# Designing a nanobody against RutC

The target is the aminoacrylate peracid reductase RutC from Pseudomonadota.

Target sequence: MAIRTIYSPKVLVSPNPHSQATMAGNHFYTATVSLDLEGKVVGVGDIRAQTRQALTNLTHLLEAAGGTLKDVARVMIYLSDMRYFQGMNEAYREFFHGDVLPSRATVTGTFGIPELLVEFDVIAHIEND

Starting nanobody, numbered sequentially rather than by an antibody scheme: EVQLLESGGGLVQPGGSLRLSCAASGFTGKSTYESWVRQAPGKGPEWVSAIDSDNDKTDYADSVKGRFTISRDNSKNTLYLQMNSLRAEDTAVYYCAKIVKVGGVLKQYRGQGTLVTVSS

The predicted pose of the binder on its target:
Amino acid sequence: MAIRTIYSPKVLVSPNPHSQATMAGNHFYTATVSLDLEGKVVGVGDIRAQTRQALTNLTHLLEAAGGTLKDVARVMIYLSDMRYFQGMNEAYREFFHGDVLPSRATVTGTFGIPELLVEFDVIAHIEND
Amino acid sequence: EVQLLESGGGLVQPGGSLRLSCAASGFTGKSTYESWVRQAPGKGPEWVSAIDSDNDKTDYADSVKGRFTISRDNSKNTLYLQMNSLRAEDTAVYYCAKIVKVGGVLKQYRGQGTLVTVSS
């Protein structure tokens, strides 16, 4: 089973040695943060703005793989501090709504870019055959 | 060594047209995508359009669909953006970008930009 790289021109290309996203069979893998096309943090100090930008980046990568947010099966959320949990949830609900929601966990973490408040680590299942 | 040079920007009235060009030189890797990104004053960058280097499939931001057309001329190593029915909100610096695969990783190059001002 070959691993495919997924690329969207709407999402930052990292100088680091990783793909924006990958597919293995029908399984899609990525992680997204609140970076714009220049690599600048969108919404410094604003958890709702950062959540929206990170999930918008996710949406673009899913589109490039032929999927949508409805295909997301699992989300691992990293917050810089748990005080951001409520604000993250409020913005998250704008993207994930309906009858079936992905399974989820939320923990704290330290980011290499100190202005980042949130990261979404995502697994999706995309049936396009 | 590698260079992307945009041209064709300027001042135009609403409803007018401009054609942007992006001349590429010095590239040795295989291109995967070529694109246009714009940045309005005080705003973050906004993706506008892209063309897939392998199959010439095009894609556009909703805000420009039906008004803008991306194309390329491989013999001149040049990317184009035809902009019709221009509006004030299209005012921005327009950058071309080229994605190439180098050593198994994608690398993005971006030009200096060309200013488009839409004003009556």

Every structure and outcome here reflects a computed view of the interface, and none is a laboratory measurement.

## Y33H/V105Q

The binder's Tyr33, in CDR1, rests against target Tyr7, while Val105 in CDR3 grazes target Pro17. Does Y33H/V105Q make a better, worse or equivalent binder?

A better one, by prediction, and it becomes the parent sequence. His33 keeps the contact with target Tyr7, and Gln105 forms a hydrogen bond to the backbone of target Asn16. That bond, which a valine side chain cannot make, may explain the gain, though neither substitution is tested alone.

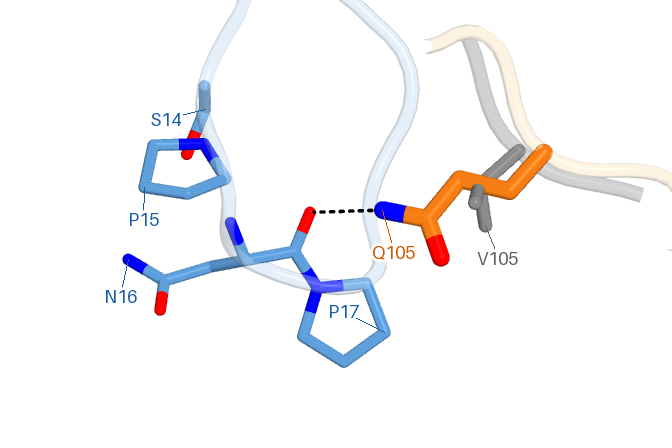
V105Q beside target Ser14, Pro15, Asn16 and Pro17, with the old side chain gray, the new one orange and target residues blue. The close-ups each come from a single predicted structure, whose polar contacts are dashed; the discussion ignores those that don't recur across predictions.

## D59A/I99M/Q105Y

Binder Asp59 in CDR2 forms a salt bridge with target Lys10, Ile99 in CDR3 leans on target Tyr7, and Gln105 holds its backbone bond. On a budget that covers only improved binders, does D59A/I99M/Q105Y qualify?

It does not: predicted binding drops sharply, and no reliable bound arrangement emerges. Giving up two polar anchors could be responsible, as could reshaping position 99.

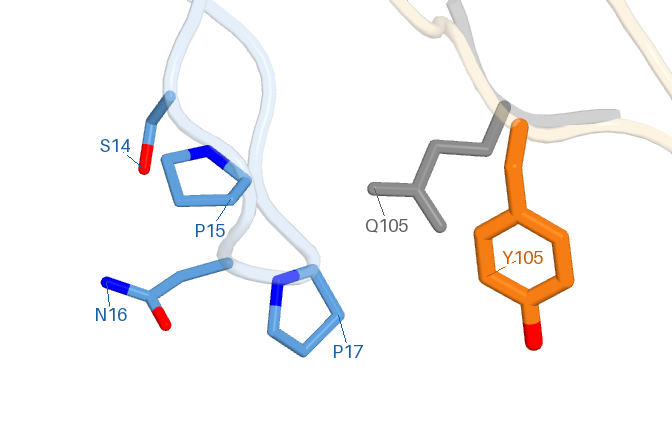
Q105Y laid onto the parent's pose, near target Ser14, Pro15, Asn16 and Pro17.

## H33Y/I99N

The binder's His33 and Ile99 both touch target Tyr7. Should H33Y/I99N be a priority when choosing binders to make?

No, it is predicted to bind far worse and cannot be placed on the target with confidence. The starting design tolerates Tyr33, so suspicion falls on Asn99, whose polar amide is probably a poor replacement for a hydrocarbon against an aromatic ring.

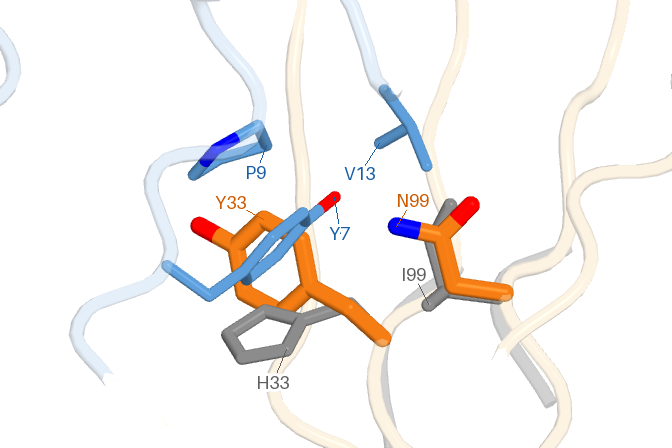
I99N and H33Y laid onto the parent's pose, with target Tyr7, Pro9 and Val13.

## H33F/E34M

Binder His33 lies against target Tyr7, while the adjacent binder residue, Glu34, has no steady target contact. If the binder carried H33F/E34M, would binding get stronger?

No, computed binding stays about the same, and the parent sequence is kept. Phe33 reaches target Pro9 as well as Tyr7, and Met34 makes no lasting contact. The contacts do not explain why the extra packing brings no gain.

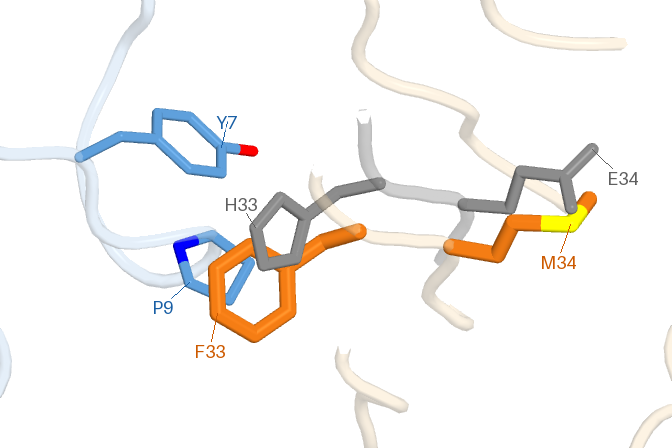
H33F and E34M with target Tyr7 and Pro9.

## G103D/K107R/Q108T

In the binder's CDR3, Gln108 sits against target Val13, whereas Gly103 and Lys107 have no consistent partner. Does G103D/K107R/Q108T help or hurt binding?

It hurts badly in the prediction, which finds no dependable pose. Threonine may be too short to reach target Val13, or the loop may need glycine's backbone freedom at 103. This design cannot separate those possibilities.

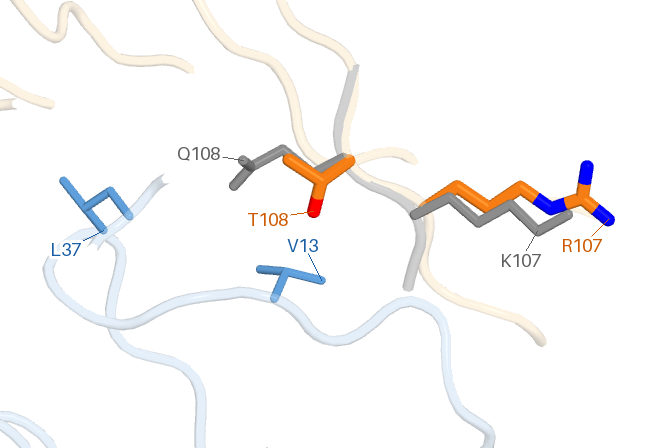
Q108T and K107R laid onto the parent's pose, with target Val13 and Leu37.

## I99M

Binder Ile99, in contact with target Tyr7, now changes alone. Is I99M expected to enhance or reduce affinity?

It is expected to reduce it greatly, leaving the binder's placement uncertain. Methionine is also hydrophobic, but longer and more flexible, and the neighbors it has in this parent may not hold it in a useful position. This substitution could by itself account for the loss with D59A/I99M/Q105Y.

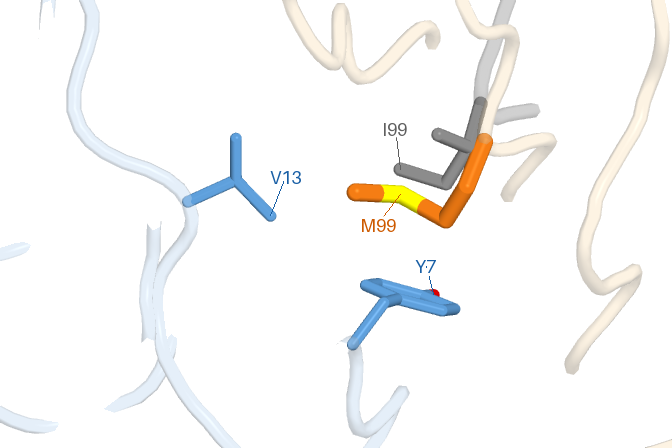
I99M with target Tyr7 and Val13.

## K30R/H33F/Q108L

Binder Lys30 in CDR1 makes no steady contact, His33 meets target Tyr7, and Gln108 meets target Val13. Is the K30R/H33F/Q108L design better, worse or equivalent?

It is predicted to be better and becomes the parent sequence. Phe33 spans target Tyr7 and Pro9, Leu108 lies on target Val13, and Arg30 finds no regular partner. The binder's unchanged Ile99 picks up target Pro9 and Val13.

A more continuous hydrophobic patch is the likely reason. Since H33F brings no gain alongside E34M, leucine against valine is an appealing explanation, but no design isolates it.

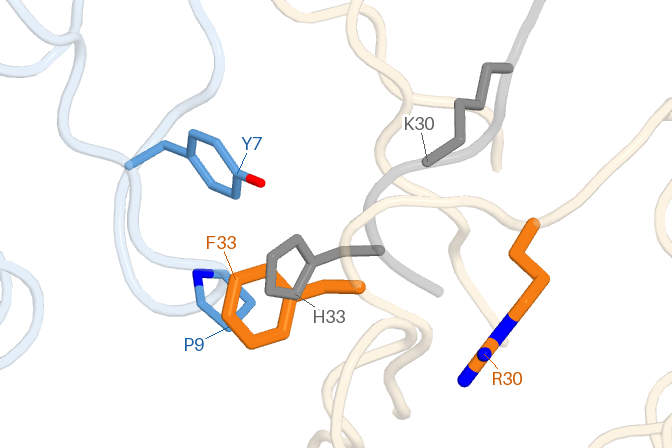
H33F and K30R with target Tyr7 and Pro9.

## F33K

The binder's Phe33 covers target Tyr7 and Pro9. If only improved binders are worth the expense, does F33K make the cut?

No, modelled binding falls steeply and no trustworthy complex is found. Tyrosine and proline both offer ring faces that suit an aromatic partner. Lysine probably loses that fit while bringing a charge into a largely nonpolar patch.

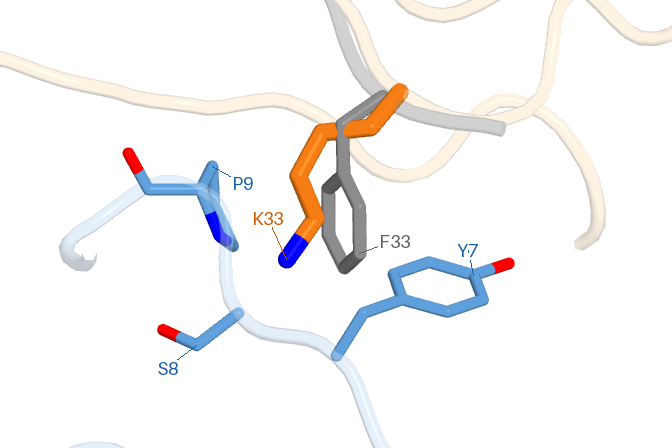
F33K laid onto the parent's pose, with target Tyr7, Ser8 and Pro9.

## T32F/D59W/K101E

Binder Thr32 in CDR1 touches target Tyr7, Asp59 pairs with target Lys10, and Lys101 in CDR3 hydrogen-bonds to target Thr5. Does T32F/D59W/K101E deserve priority?

No, predicted binding is much weaker, without a settled pose. Tryptophan cannot keep the salt bridge, phenylalanine adds considerable bulk, and glutamate reverses a charge. Any of these could contribute.

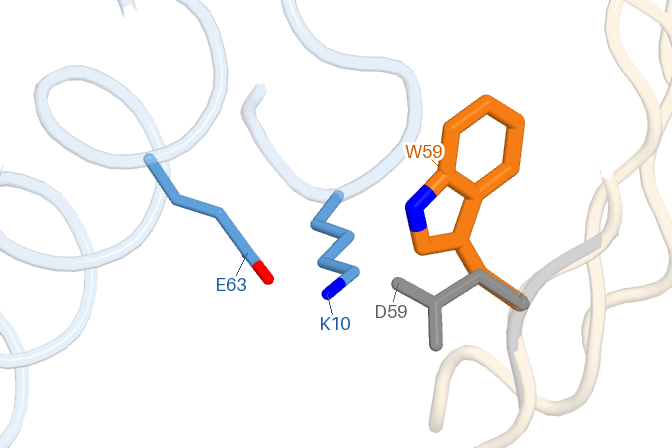
D59W laid onto the parent's pose, with target Lys10 and Glu63.

## I99M in the parent carrying K30R/H33F/Q108L

Binder Ile99 now rests on target Pro9 and Val13. Would I99M strengthen binding in this setting?

Yes, binding is predicted to strengthen, and Met99 joins the parent sequence. It lightly brushes target Tyr7, Ser8, Pro9, Val13 and Gln20. Binder Leu106 gains contact with target Val13, while Gln105 loses its bond to target Asn16.

The same substitution thus has opposite effects in two parents. Perhaps the binder's Phe33 and Leu108 provide surroundings in which a flexible methionine can settle, though such light contacts do not fully explain the gain.

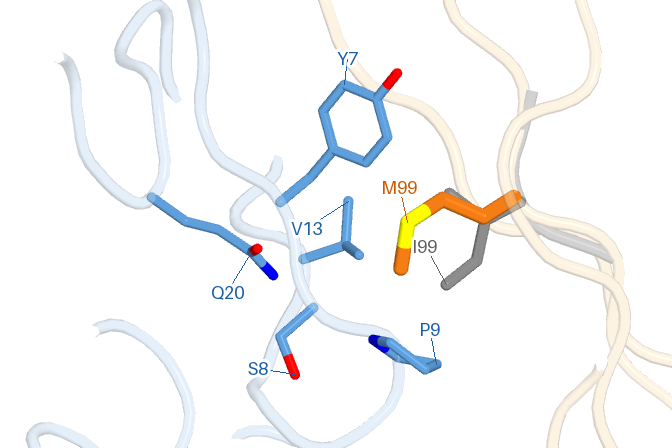
I99M with target Tyr7, Ser8, Pro9, Val13 and Gln20.

## F33W/A50F/Q105V

Binder Phe33 contacts target Tyr7 and Pro9, and Ala50 in CDR2 touches the same proline. Gln105 now hydrogen-bonds to the backbone of target Pro15. Does F33W/A50F/Q105V hurt or help?

It hurts predicted binding severely, and no convincing pose remains. Two enlarged side chains may crowd target Pro9, and valine also gives up the hydrogen bond.

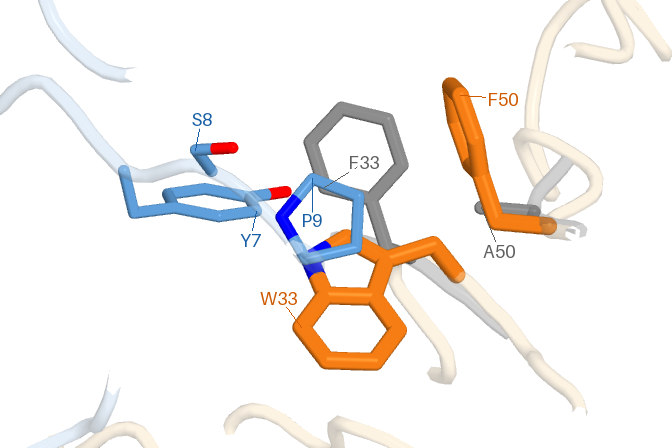
F33W and A50F with target Tyr7, Ser8 and Pro9.

## T32I/D56G/K101L

Binder Thr32 sits against target Tyr7, Asp56 in CDR2 has no stable contact, and Lys101 bonds to target Thr5. Should T32I/D56G/K101L be expected to raise or lower affinity?

It is expected to raise it, and all three substitutions enter the parent sequence. Ile32 stays on target Tyr7, Leu101 skims that ring in place of the bond to target Thr5, and Gly56 has no steady partner. More nonpolar surroundings may suit the tyrosine, although the glycine could also help by relaxing CDR2.

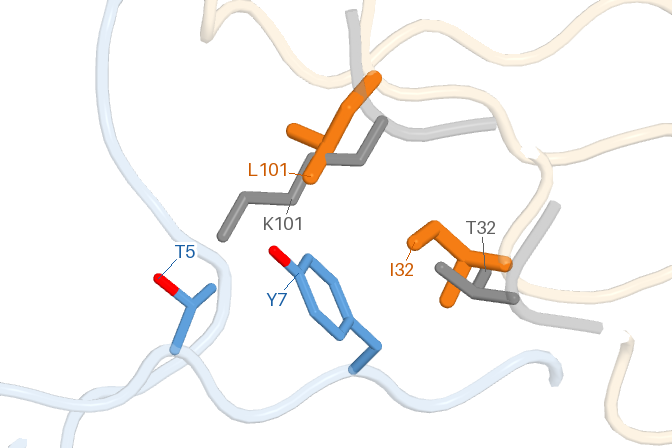
K101L and T32I with target Thr5 and Tyr7.

## I32R/A50Y/L106F

Binder Ile32 touches target Tyr7, Ala50 touches target Pro9, and Leu106 in CDR3 nestles among target Tyr7, Val13 and Gln20. Does I32R/A50Y/L106F give a better, worse or equivalent binder?

A far worse one, as modelled. Arg32 has no steady contact, and Phe106 keeps only target Tyr7. Tyr50 reaches target Pro9, but the binder's framework Trp47 loses its hold on that residue. The larger side chains appear to disrupt a close fit in several places.

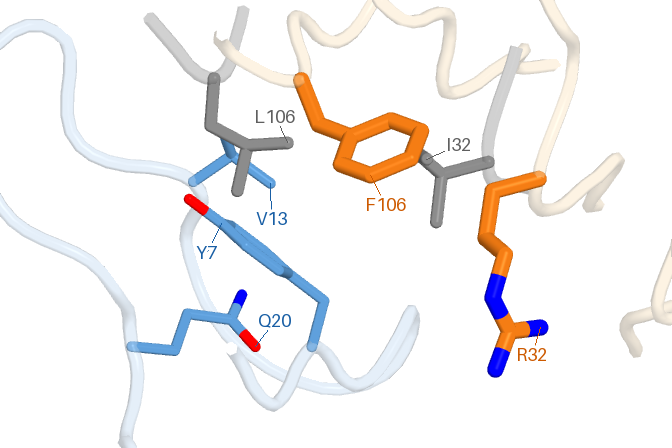
L106F and I32R with target Tyr7, Val13 and Gln20.

## A50L/M99I

Binder Ala50 abuts target Pro9, and Met99 now lies against target Tyr7 and Val13. With funds only for stronger binders, does A50L/M99I qualify?

It does not: computed binding falls a long way, with no clear docking position. Leucine may be too large beside the proline, in keeping with the other designs that enlarge position 50. Restoring Ile99 also undoes an earlier gain, so the blame may be shared.

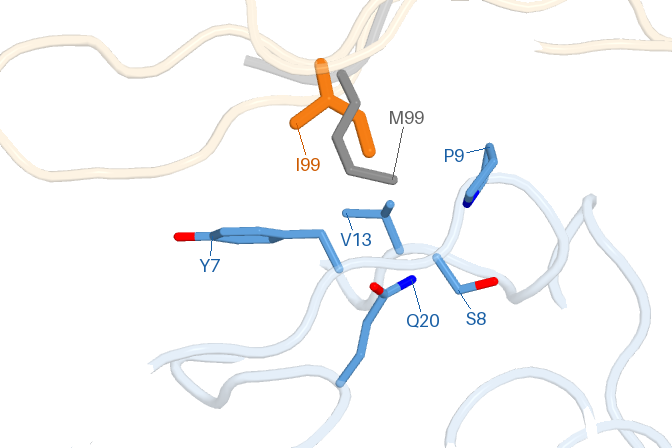
M99I laid onto the parent's pose, with target Tyr7, Ser8, Pro9, Val13 and Gln20.

## F33S

Binder Phe33 still bridges target Tyr7 and Pro9. Should F33S move to the front of the queue?

No, it is predicted to bind much more weakly and yields no reliable pose. Serine is uncharged, so its failure alongside that of lysine suggests that losing the ring is damaging enough.

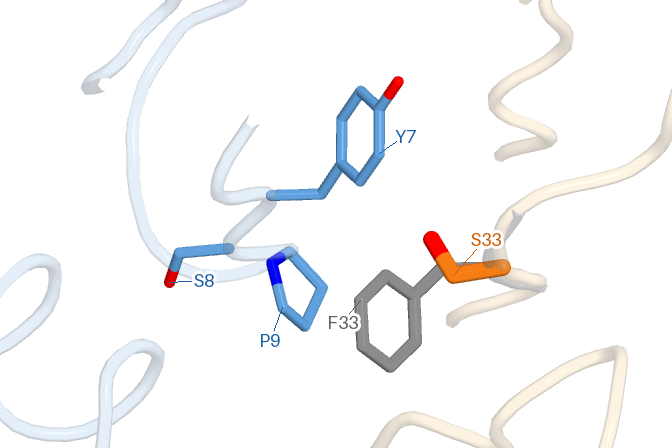
F33S laid onto the parent's pose, with target Tyr7, Ser8 and Pro9.

## The resulting nanobody and what RutC favors

The best design is the one produced by T32I/D56G/K101L. It differs from the start by K30R/T32I/Y33F/D56G/I99M/K101L/V105Q/Q108L and is predicted to bind far better, with a confidently modelled interface.

Final sequence: EVQLLESGGGLVQPGGSLRLSCAASGFTGRSIFESWVRQAPGKGPEWVSAIDSDNGKTDYADSVKGRFTISRDNSKNTLYLQMNSLRAEDTAVYYCAKMVLVGGQLKLYRGQGTLVTVSS

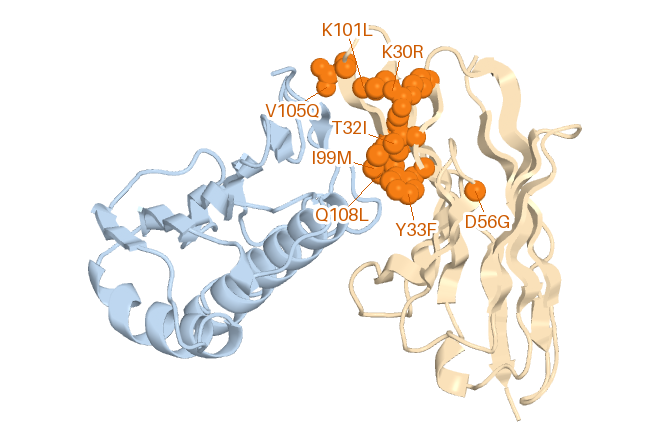
The whole final complex, with the target pale blue, the binder pale orange and side chains that differ from the start as orange spheres.

The predictions favor a fitted hydrophobic surface over the target's loop residues Tyr7, Pro9 and Val13. On the binder, that means a ring at 33, phenylalanine in the best design, together with Ile32, Leu106 and Leu108. Position 99 favors a nonpolar side chain, with methionine ahead of isoleucine only once K30R/H33F/Q108L is present. Small Ala50 shares target Pro9 with Trp47. In the binder's framework, Val37 meets target Leu37, and Pro45 lies along target Asp36 to Glu38.

Polar contacts complete the modelled interface. Binder Gln105 bonds to the backbone of target Asn16, Arg110 pairs with target Glu38, and Asp59 pairs with target Lys10 despite the like charge of target Glu63 nearby.

The predictions argue most directly against lysine or serine at binder position 33. Less certainly, because these changes come only in combinations, they disfavor enlarging Ala50, placing asparagine at 99 or arginine or phenylalanine at 32, and replacing Asp59, Gln105 or Leu106.